# Mutating a minibinder against holo-[acyl-carrier-protein] synthase

A serine offers its hydroxyl group amid the mostly small and nonpolar side chains of a β-sheet. That sheet is the binding site on the target, holo-[acyl-carrier-protein] synthase from a Gemmatimonadales bacterium.

Target sequence: MGVGIDLIDLSRAEQLLERKGSRALRRLLTESERRSIQHRRPLVQHFASRLAAKEAVYKALQGLPDTRGIGWRDIEVERGPTGRPSVRLHGTAARVMAAYPDLSIHLALSHSATTAGAVAVLEVGTPGSRPISGSTS

Starting minibinder, 65 residues: MRRIIKAFATRVPDANLESVRRIADEAQEALRELLKDADSDFFLEVSRDDNGKLKLTATITITFD

Modelled complex:
């Protein structure tokens, strides 16, 4: 069981986008994430949401062993059929979670005019997310 | 009845109180729906640390028979 929380100031996220532009997006987001937000407005809000989510998930995973080397793009934020946020793991993050098939990650995102926030919960049990695909056990 | 309580805190510097409260309320509502397995509760609380900086604390309460 683990919990991660992160909040990001939208003005700071905006400054990063202004200084680094597409380089920040490529370094921090997966291709799928970049495609999912490229036409959304305001861009800074959706960008900051993904950063907060990745940080929250990273913090939630810190209760597990061998989490060194988890990168920004190892934690991909998706939107499910209902618009509810979910997480897809890659690389080191996927490897760490594969050792614990009974763990599920739940993610909540929220924002205000000035702040993007995320909370991630690592839960033990049968897979706690809805069976979005028929292939999850 | 037995209870296990876990608390996790993070500092949220430079965020205003209204933003933090809104985010906490919405996240708590969403996560409670996802975590509605029997015998567990999830709470997000907003407070200030010793330096007056805002802090967001998540508390998970698990109750056993």
């Amino acid at each position: 069981m683990g919990v991660g929380i992160d909040l990001i100031d939208l003005s700071r996220a905006e400054q990063l986008l202004e200084r680094k532009g597409s380089r920040a997006l490529r370094r921090l987001l997966t291709e799928s994430e970049r495609r999912s937000i490229q036409h959304r407005r305001p861009l800074v809000q959706h960008f900051a949401s993904r950063l907060a989510a990745k940080e929250a998930v990273y913090k939630a995973l810190q209760g597990l062993p061998d989490t060194r080397g988890i990168g920004w793009r190892d934690i991909e934020v998706e939107r499910g059929p209902t618009g509810r946020p979910s997480v897809r793991l890659h690389g080191t993050a996927a490897r760490v979670m594969a050792a614990y098939p009974d763990l599920s990650i739940h993610l909540a995102l929220s924002h205000s005019a000035t702040t993007a926030g995320a909370v991630a919960v690592l839960e033990v049990g049968t897979p706690g997310s809805r069976p979005i695909s028929g292939s999850t056990s | 009845m037995r209870r296990i309580i876990k608390a996790f805190a993070t500092r949220v510097p430079d965020a205003n109180l209204e933003s933090v409260r809104r985010i906490a309320d919405e996240a708590q509502e969403a996560l409670r729906e996802l975590l509605k397995d029997a015998d567990s509760d999830f709470f997000l609380e907003v407070s200030r640390d010793d330096n007056g900086k805002l802090k967001l604390t998540a508390t998970i309460t698990i109750t056993f028979d």

The serine is target Ser110, and it hydrogen bonds to Glu26 in the binder's first helix. This helix lies across the sheet, while the binder's strands meet the target's N-terminal segment. Every structure here, and every gain, loss or lack of change in binding, is estimated by computation rather than measured. Each mutant is a variant of the binder, built on the best design so far and compared with it.

1. Ala27Leu enlarges a first-helix residue that rests on target Val119. Introduced into the starting design, it produces a predicted gain in binding and is kept. The binder shifts, and the leucine reaches target Ala108, Leu109, Ser110, Gly117, Ala118 and Val119. The small residues there probably leave a hollow that alanine cannot fill.

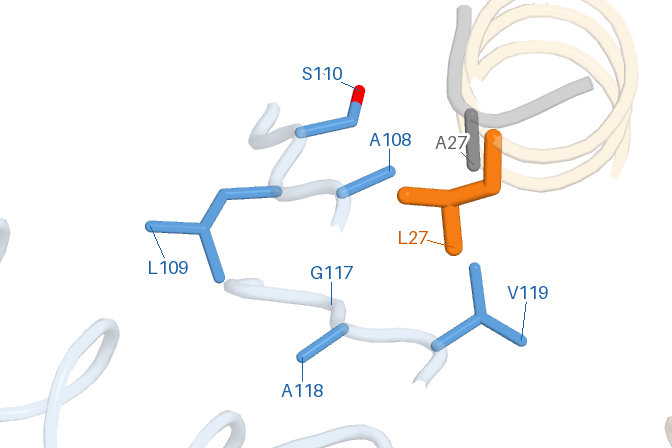
Ala27Leu, with the old side chain in gray, the new one in orange, and target Ala108 to Ser110 and Gly117 to Val119 in blue. The close-ups each come from a single predicted structure, whose polar contacts are dashed; the text follows the consensus of the predictions, so the two can differ.

2. Pro13Gly removes a loop proline that lies against target Leu7 and Asp9. When placed in the best design so far, it shifts predicted binding unfavorably. Glycine only grazes Asp9 and gives up Leu7, so lost packing or a looser loop may be the cost.

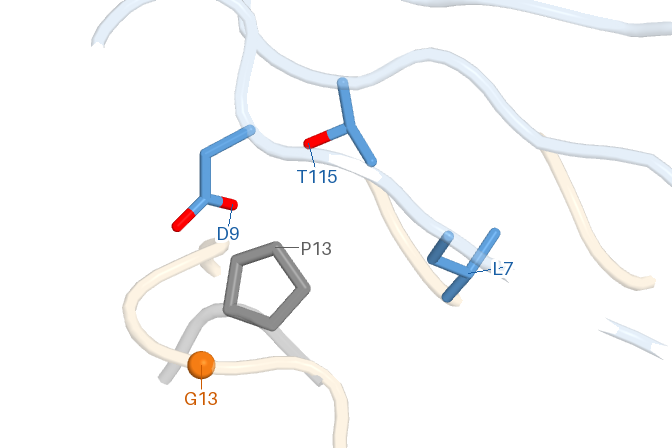
Pro13Gly beside target Leu7, Asp9 and Thr115.

3. Ile5Arg puts a charge in the binder's first strand, where isoleucine touches target Met1. Relative to the best design so far, modelled binding deteriorates. Arginine finds no lasting partner, which suggests that a useful nonpolar contact has gone unreplaced.

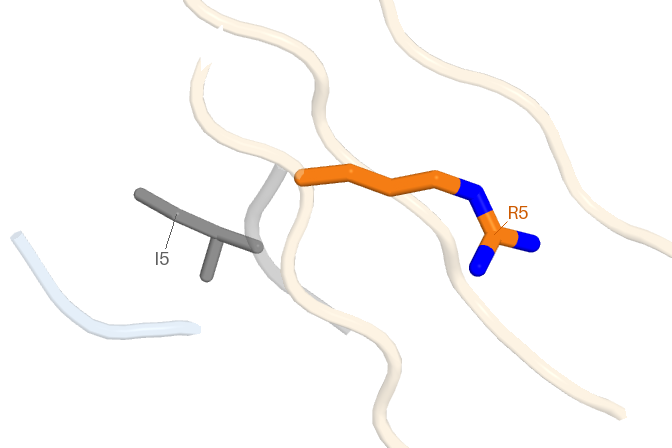
Ile5Arg, with the old binder laid onto the new pose and no target residue near enough to draw.

4. Leu44Tyr alters a second-strand residue that sits against target Ile5. The mutation produces a predicted loss in binding. Tyrosine makes no stable contact, the binder moves, and its Val12 and Pro13 leave target Leu7. The large ring with its polar tip probably fits this aliphatic spot poorly.

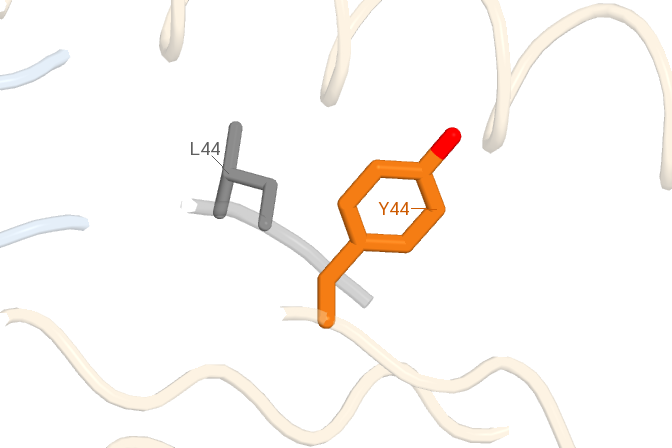
Leu44Tyr, with the old binder overlaid on the new pose and no target residue within drawing range.

5. Leu27Phe puts an aromatic ring where leucine covers target Ala108 to Ser110 and Gly117 to Val119. Placed in the best design so far, it shifts predicted binding sharply for the worse. The binder can no longer be positioned reliably. A hollow that suits leucine may be too tight for a rigid ring.

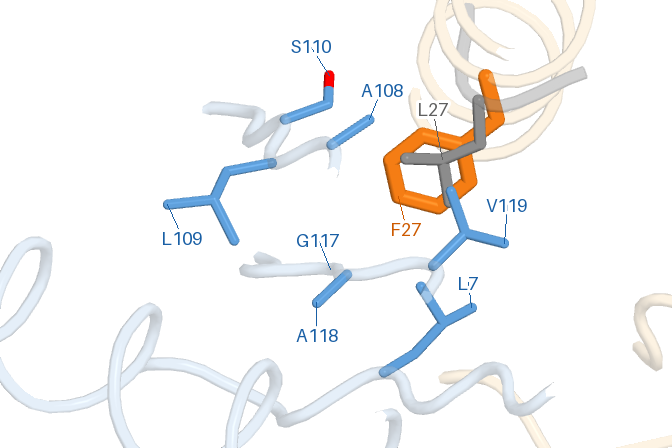
Leu27Phe with target Leu7, Ala108 to Ser110 and Gly117 to Val119.

6. Phe8Tyr, Thr10Tyr, Ser19His and Glu26Gln come together. In the binder's first strand, Phe8 brushes target Ile5 and Thr10 hydrogen bonds to target Lys59; in its helix, Ser19 and Glu26 hydrogen bond to target Ser112 and Ser110, respectively. For this mutant, predicted binding deteriorates. Tyr8 has no lasting contact and Tyr10 only skims Lys59, while His19 rests on Ser112 and bonds to target Thr114, and Gln26 keeps the Ser110 bond. The lost Lys59 bond may matter, but no single mutation can be blamed.

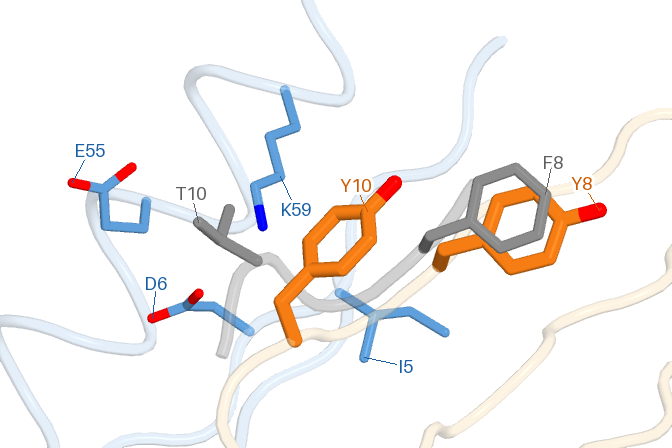
Thr10Tyr and Phe8Tyr near target Ile5, Asp6, Glu55 and Lys59.

7. Pro13Leu gives the loop position beside target Leu7 and Asp9 a larger side chain. Introduced into the best design so far, it produces a computed loss in binding. Leucine touches only Leu7, which binder Val12 releases. Binder Arg11 gains a salt bridge to target Asp6 but also nears the like charge of target Lys59. The loop seems to settle less favorably around leucine.

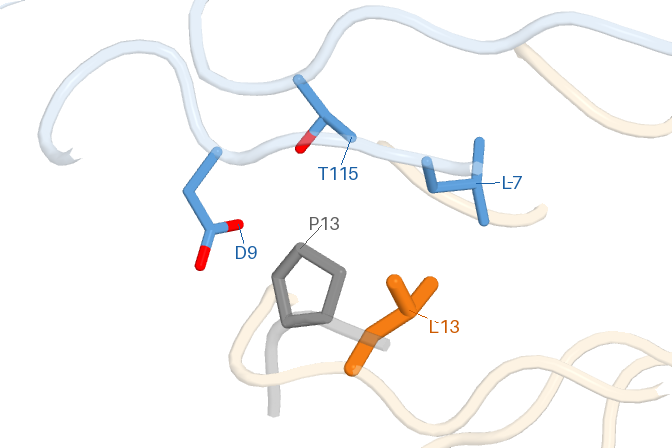
Pro13Leu with target Leu7, Asp9 and Thr115.

8. Leu31Met changes a helix residue lying on target Ala108, Val119 and Val121. It shifts predicted binding favorably and is carried forward. Methionine keeps both valines and trades Ala108 for target His106 and Leu107. Its longer, unbranched chain probably follows the sheet's surface more closely.

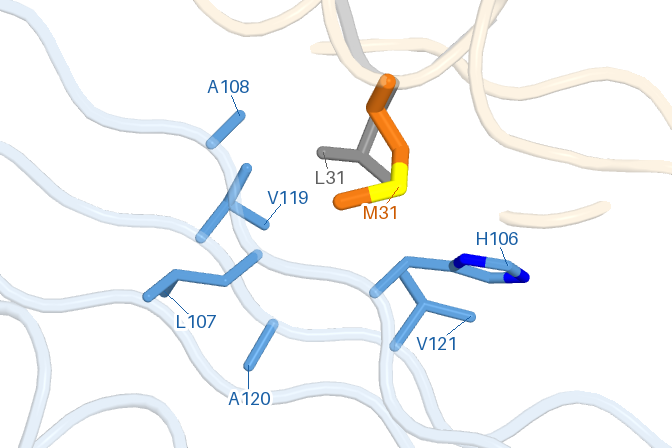
Leu31Met over target His106 to Ala108 and Val119 to Val121.

9. Ile23Lys brings a charge to a helix position that touches target His111 and Thr115. Relative to the best design so far, predicted binding deteriorates greatly. Yet lysine lies along target Ser110, His111 and Ser112, and hydrogen bonds to Ser110 and the His111 backbone. Such bonds to neutral partners may not repay the cost of taking a charged group out of water.

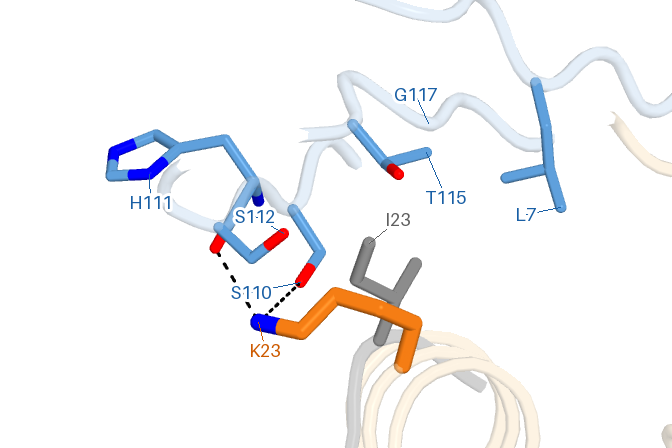
Ile23Lys among target Leu7, Ser110, His111, Ser112, Thr115 and Gly117.

10. Glu29Ala trims a helix residue that has no regular contact with the target. It produces no net change in predicted binding, and glutamate stays. Alanine makes no contact either, as expected of a position outside the interface.

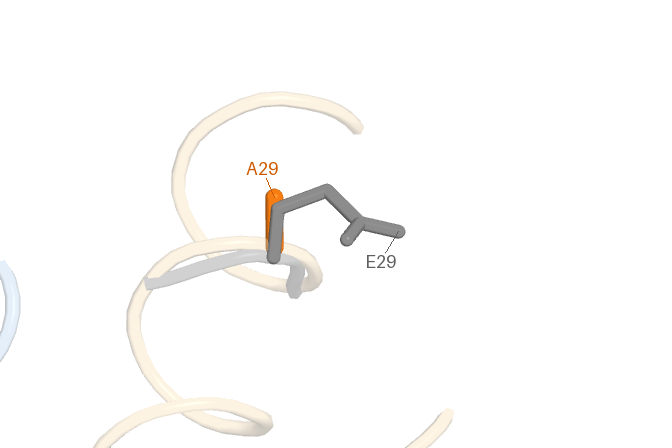
Glu29Ala, with no target residue close enough to show.

11. Lys36Gln alters a loop residue whose backbone hydrogen bonds to target Glu123. Placed in the best design so far, it leaves modelled binding about where it was and is not adopted. The bond survives, presumably because the main chain can make it with either side chain attached.

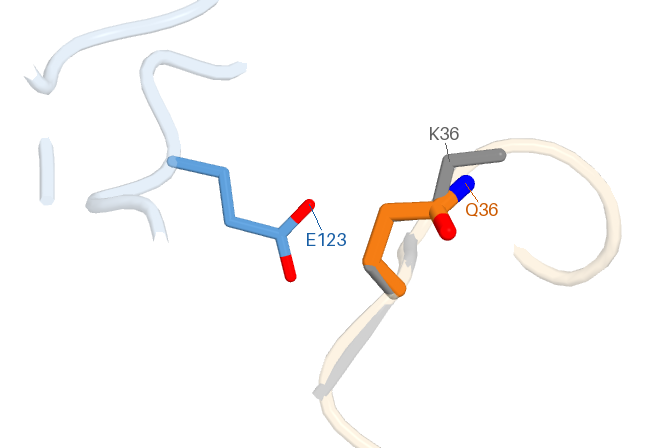
Lys36Gln beside target Glu123.

12. Leu44Lys charges the second-strand position, where leucine now only brushes target Ile5. Predicted binding deteriorates severely. No dependable arrangement of the complex emerges, so there are no new contacts to read. A charge is probably unwelcome in these nonpolar surroundings.

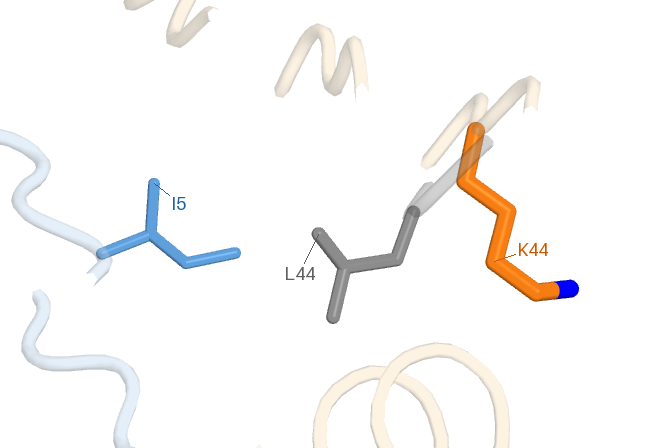
Leu44Lys laid onto the earlier design's pose, with target Ile5.

13. Leu44Ile replaces the same leucine, lightly touching target Ile5, with its isomer. It produces a predicted gain in binding and is retained. Isoleucine packs against that residue, and the binder's first strand gains contacts: its Ile5 with target Val3, Ala7 with target Gly4, and the Phe8 backbone with target Lys59. Branching near the backbone suits strands, and may give a fit that leucine, tyrosine and lysine lack.

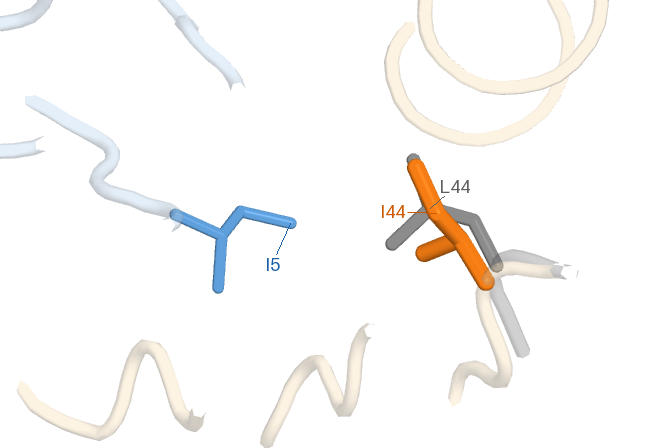
Leu44Ile with target Ile5.

14. Leu34Met lengthens a residue late in the helix that leans on target His106. It leaves predicted binding essentially where it was, so leucine remains. Methionine adds target Leu107 and Ala108 to its neighbors, but the wider contact brings no clear benefit.

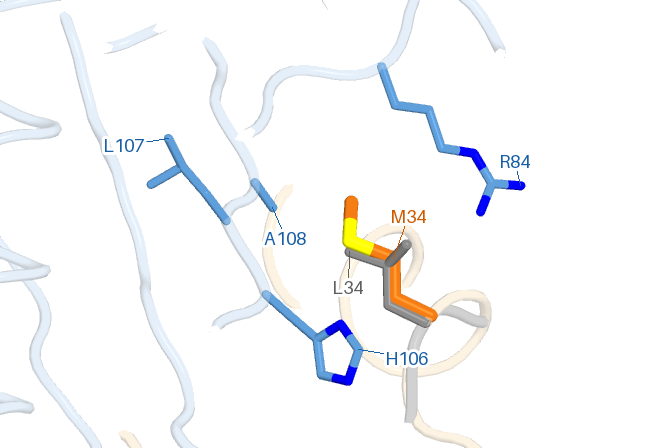
Leu34Met near target Arg84, His106, Leu107 and Ala108.

15. Phe8Lys swaps a ring for a charge at a first-strand position whose backbone bonds to target Lys59. Relative to the best design so far, computed binding is about unchanged, and phenylalanine stays. Lysine preserves the backbone bond, suggesting that the side chain contributes little here.

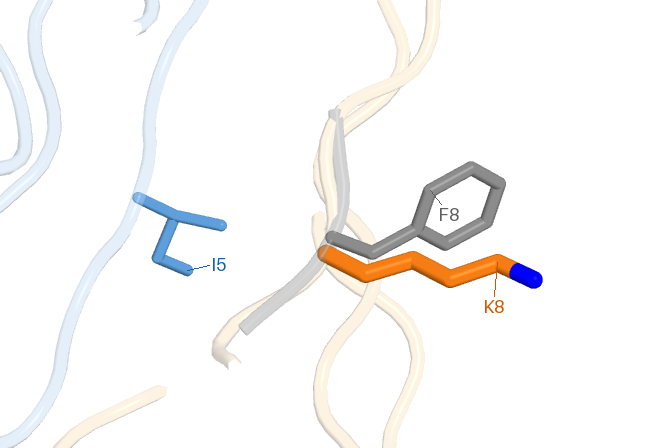
Phe8Lys near target Ile5.

16. Arg11Val, Pro13Gly, Glu26Asn and Leu34Met are combined. In the binder's loop, Arg11 grazes target Asp6 and Leu7, and Pro13 meets target Asp9; in its helix, Glu26 bonds to target Ser110 and Leu34 touches target His106. Together the mutations produce a predicted gain in binding, and all are kept. Val11 packs against Leu7, as does binder Ala9. Gly13 skims Asp9, Asn26 holds the Ser110 bond, and Met34 spans target His106 to Ala108. Better cover of Leu7 may help, but the credit cannot be assigned. Alone in earlier designs, Pro13Gly was unfavorable and Leu34Met neutral, so a set can gain without every member contributing.

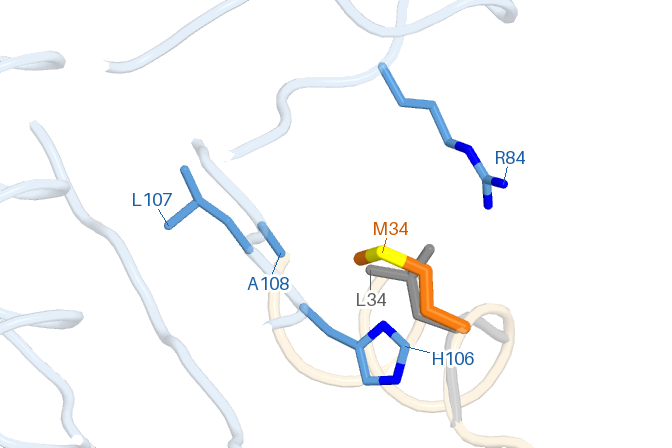
Leu34Met in the combined mutant, with target Arg84, His106, Leu107 and Ala108.

17. Lys6Phe, Phe8Trp, Ile23Thr and Met34Glu are made at once. On the binder's first strand, Lys6 brushes target Val3, and Phe8 target Ile5 and Lys59. On its helix, Ile23 rests on target His111, Ser112 and Thr115, and Met34 on target His106 to Ala108. The set shifts predicted binding very unfavorably. The new rings remain peripheral. Thr23 hydrogen bonds to Ser112 and Thr115, while Glu34 bonds to His106 and forms a salt bridge with target Arg84. Binder Leu35 and Lys36 lose target Glu123. Trading nonpolar packing for polar bonds may be costly, though no mutation is tested alone.

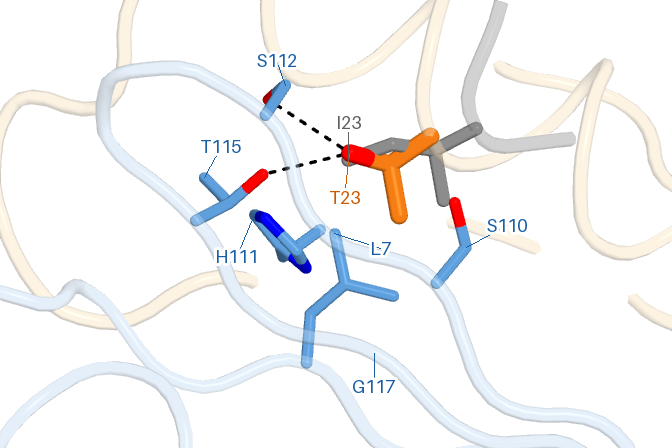
Ile23Thr among target Leu7, Ser110, His111, Ser112, Thr115 and Gly117.

18. Asn51Lys changes a loop residue with no persistent target contact. Predicted binding holds about level, and the mutation is not kept. Lysine likewise finds no partner, which probably explains the indifference.

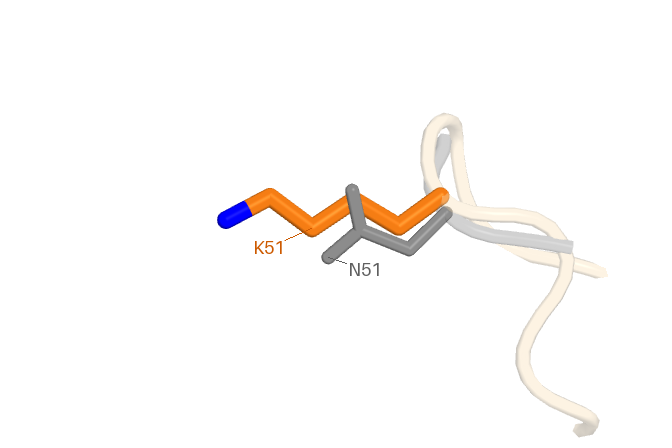
Asn51Lys, with no target residue near enough to appear.

19. Gly13Leu adds a side chain where the loop glycine just reaches target Asp9. Introduced into the best design so far, it produces a predicted loss in binding. Leucine meets target Leu7, but the first strand changes partners: binder Ala9 takes over target Val3 and Gly4 from binder Ala7. As with Pro13Leu, the added bulk seems to disturb neighboring contacts.

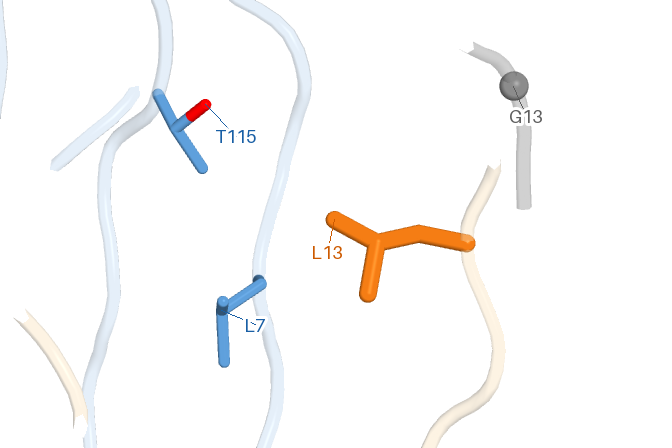
Gly13Leu with target Leu7 and Thr115, the old binder laid onto the new pose.

The best design overall is mutant 16, which carries Arg11Val, Pro13Gly, Glu26Asn, Ala27Leu, Leu31Met, Leu34Met and Leu44Ile. It is predicted to bind far better than the start, and its interface is modelled with confidence.

Final sequence: MRRIIKAFATVVGDANLESVRRIADNLQEAMREMLKDADSDFFIEVSRDDNGKLKLTATITITFD

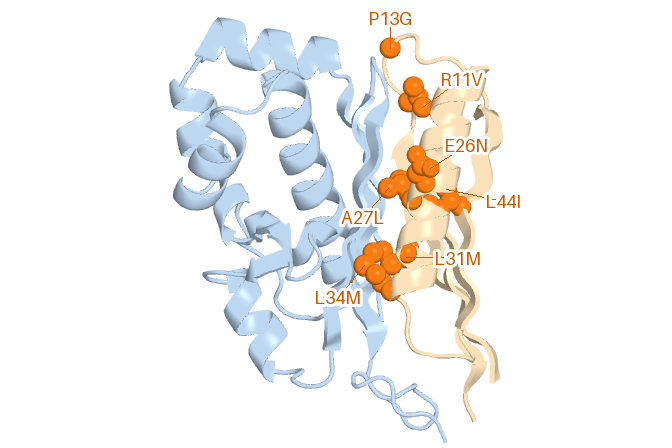
The whole final complex, with the target in pale blue, the binder in pale orange and side chains that differ from the start as orange spheres.

Against this target, the predictions favor nonpolar side chains of well-matched shape. On the binder's helix, they favor leucine at 27 over target Ala108 and Gly117, methionine at 31 across target His106, Val119 and Val121, and isoleucine at 23 beside target His111 and Thr115. Position 34 accepts leucine or methionine, and glutamate, glutamine or asparagine at 26 can each hydrogen bond to target Ser110. Along the target's N-terminal segment, they favor isoleucine at binder positions 5 and 44, with valine at 11 a plausible partner for target Leu7.

The predictions disfavor a positive charge at binder positions 5, 23 and 44, an aromatic ring at 27 or 44, and leucine at 13. The single mutations at 8, 29, 36 and 51 matter little. Extra hydrogen bonds and salt bridges are not favored when they come at the expense of close nonpolar packing on the sheet.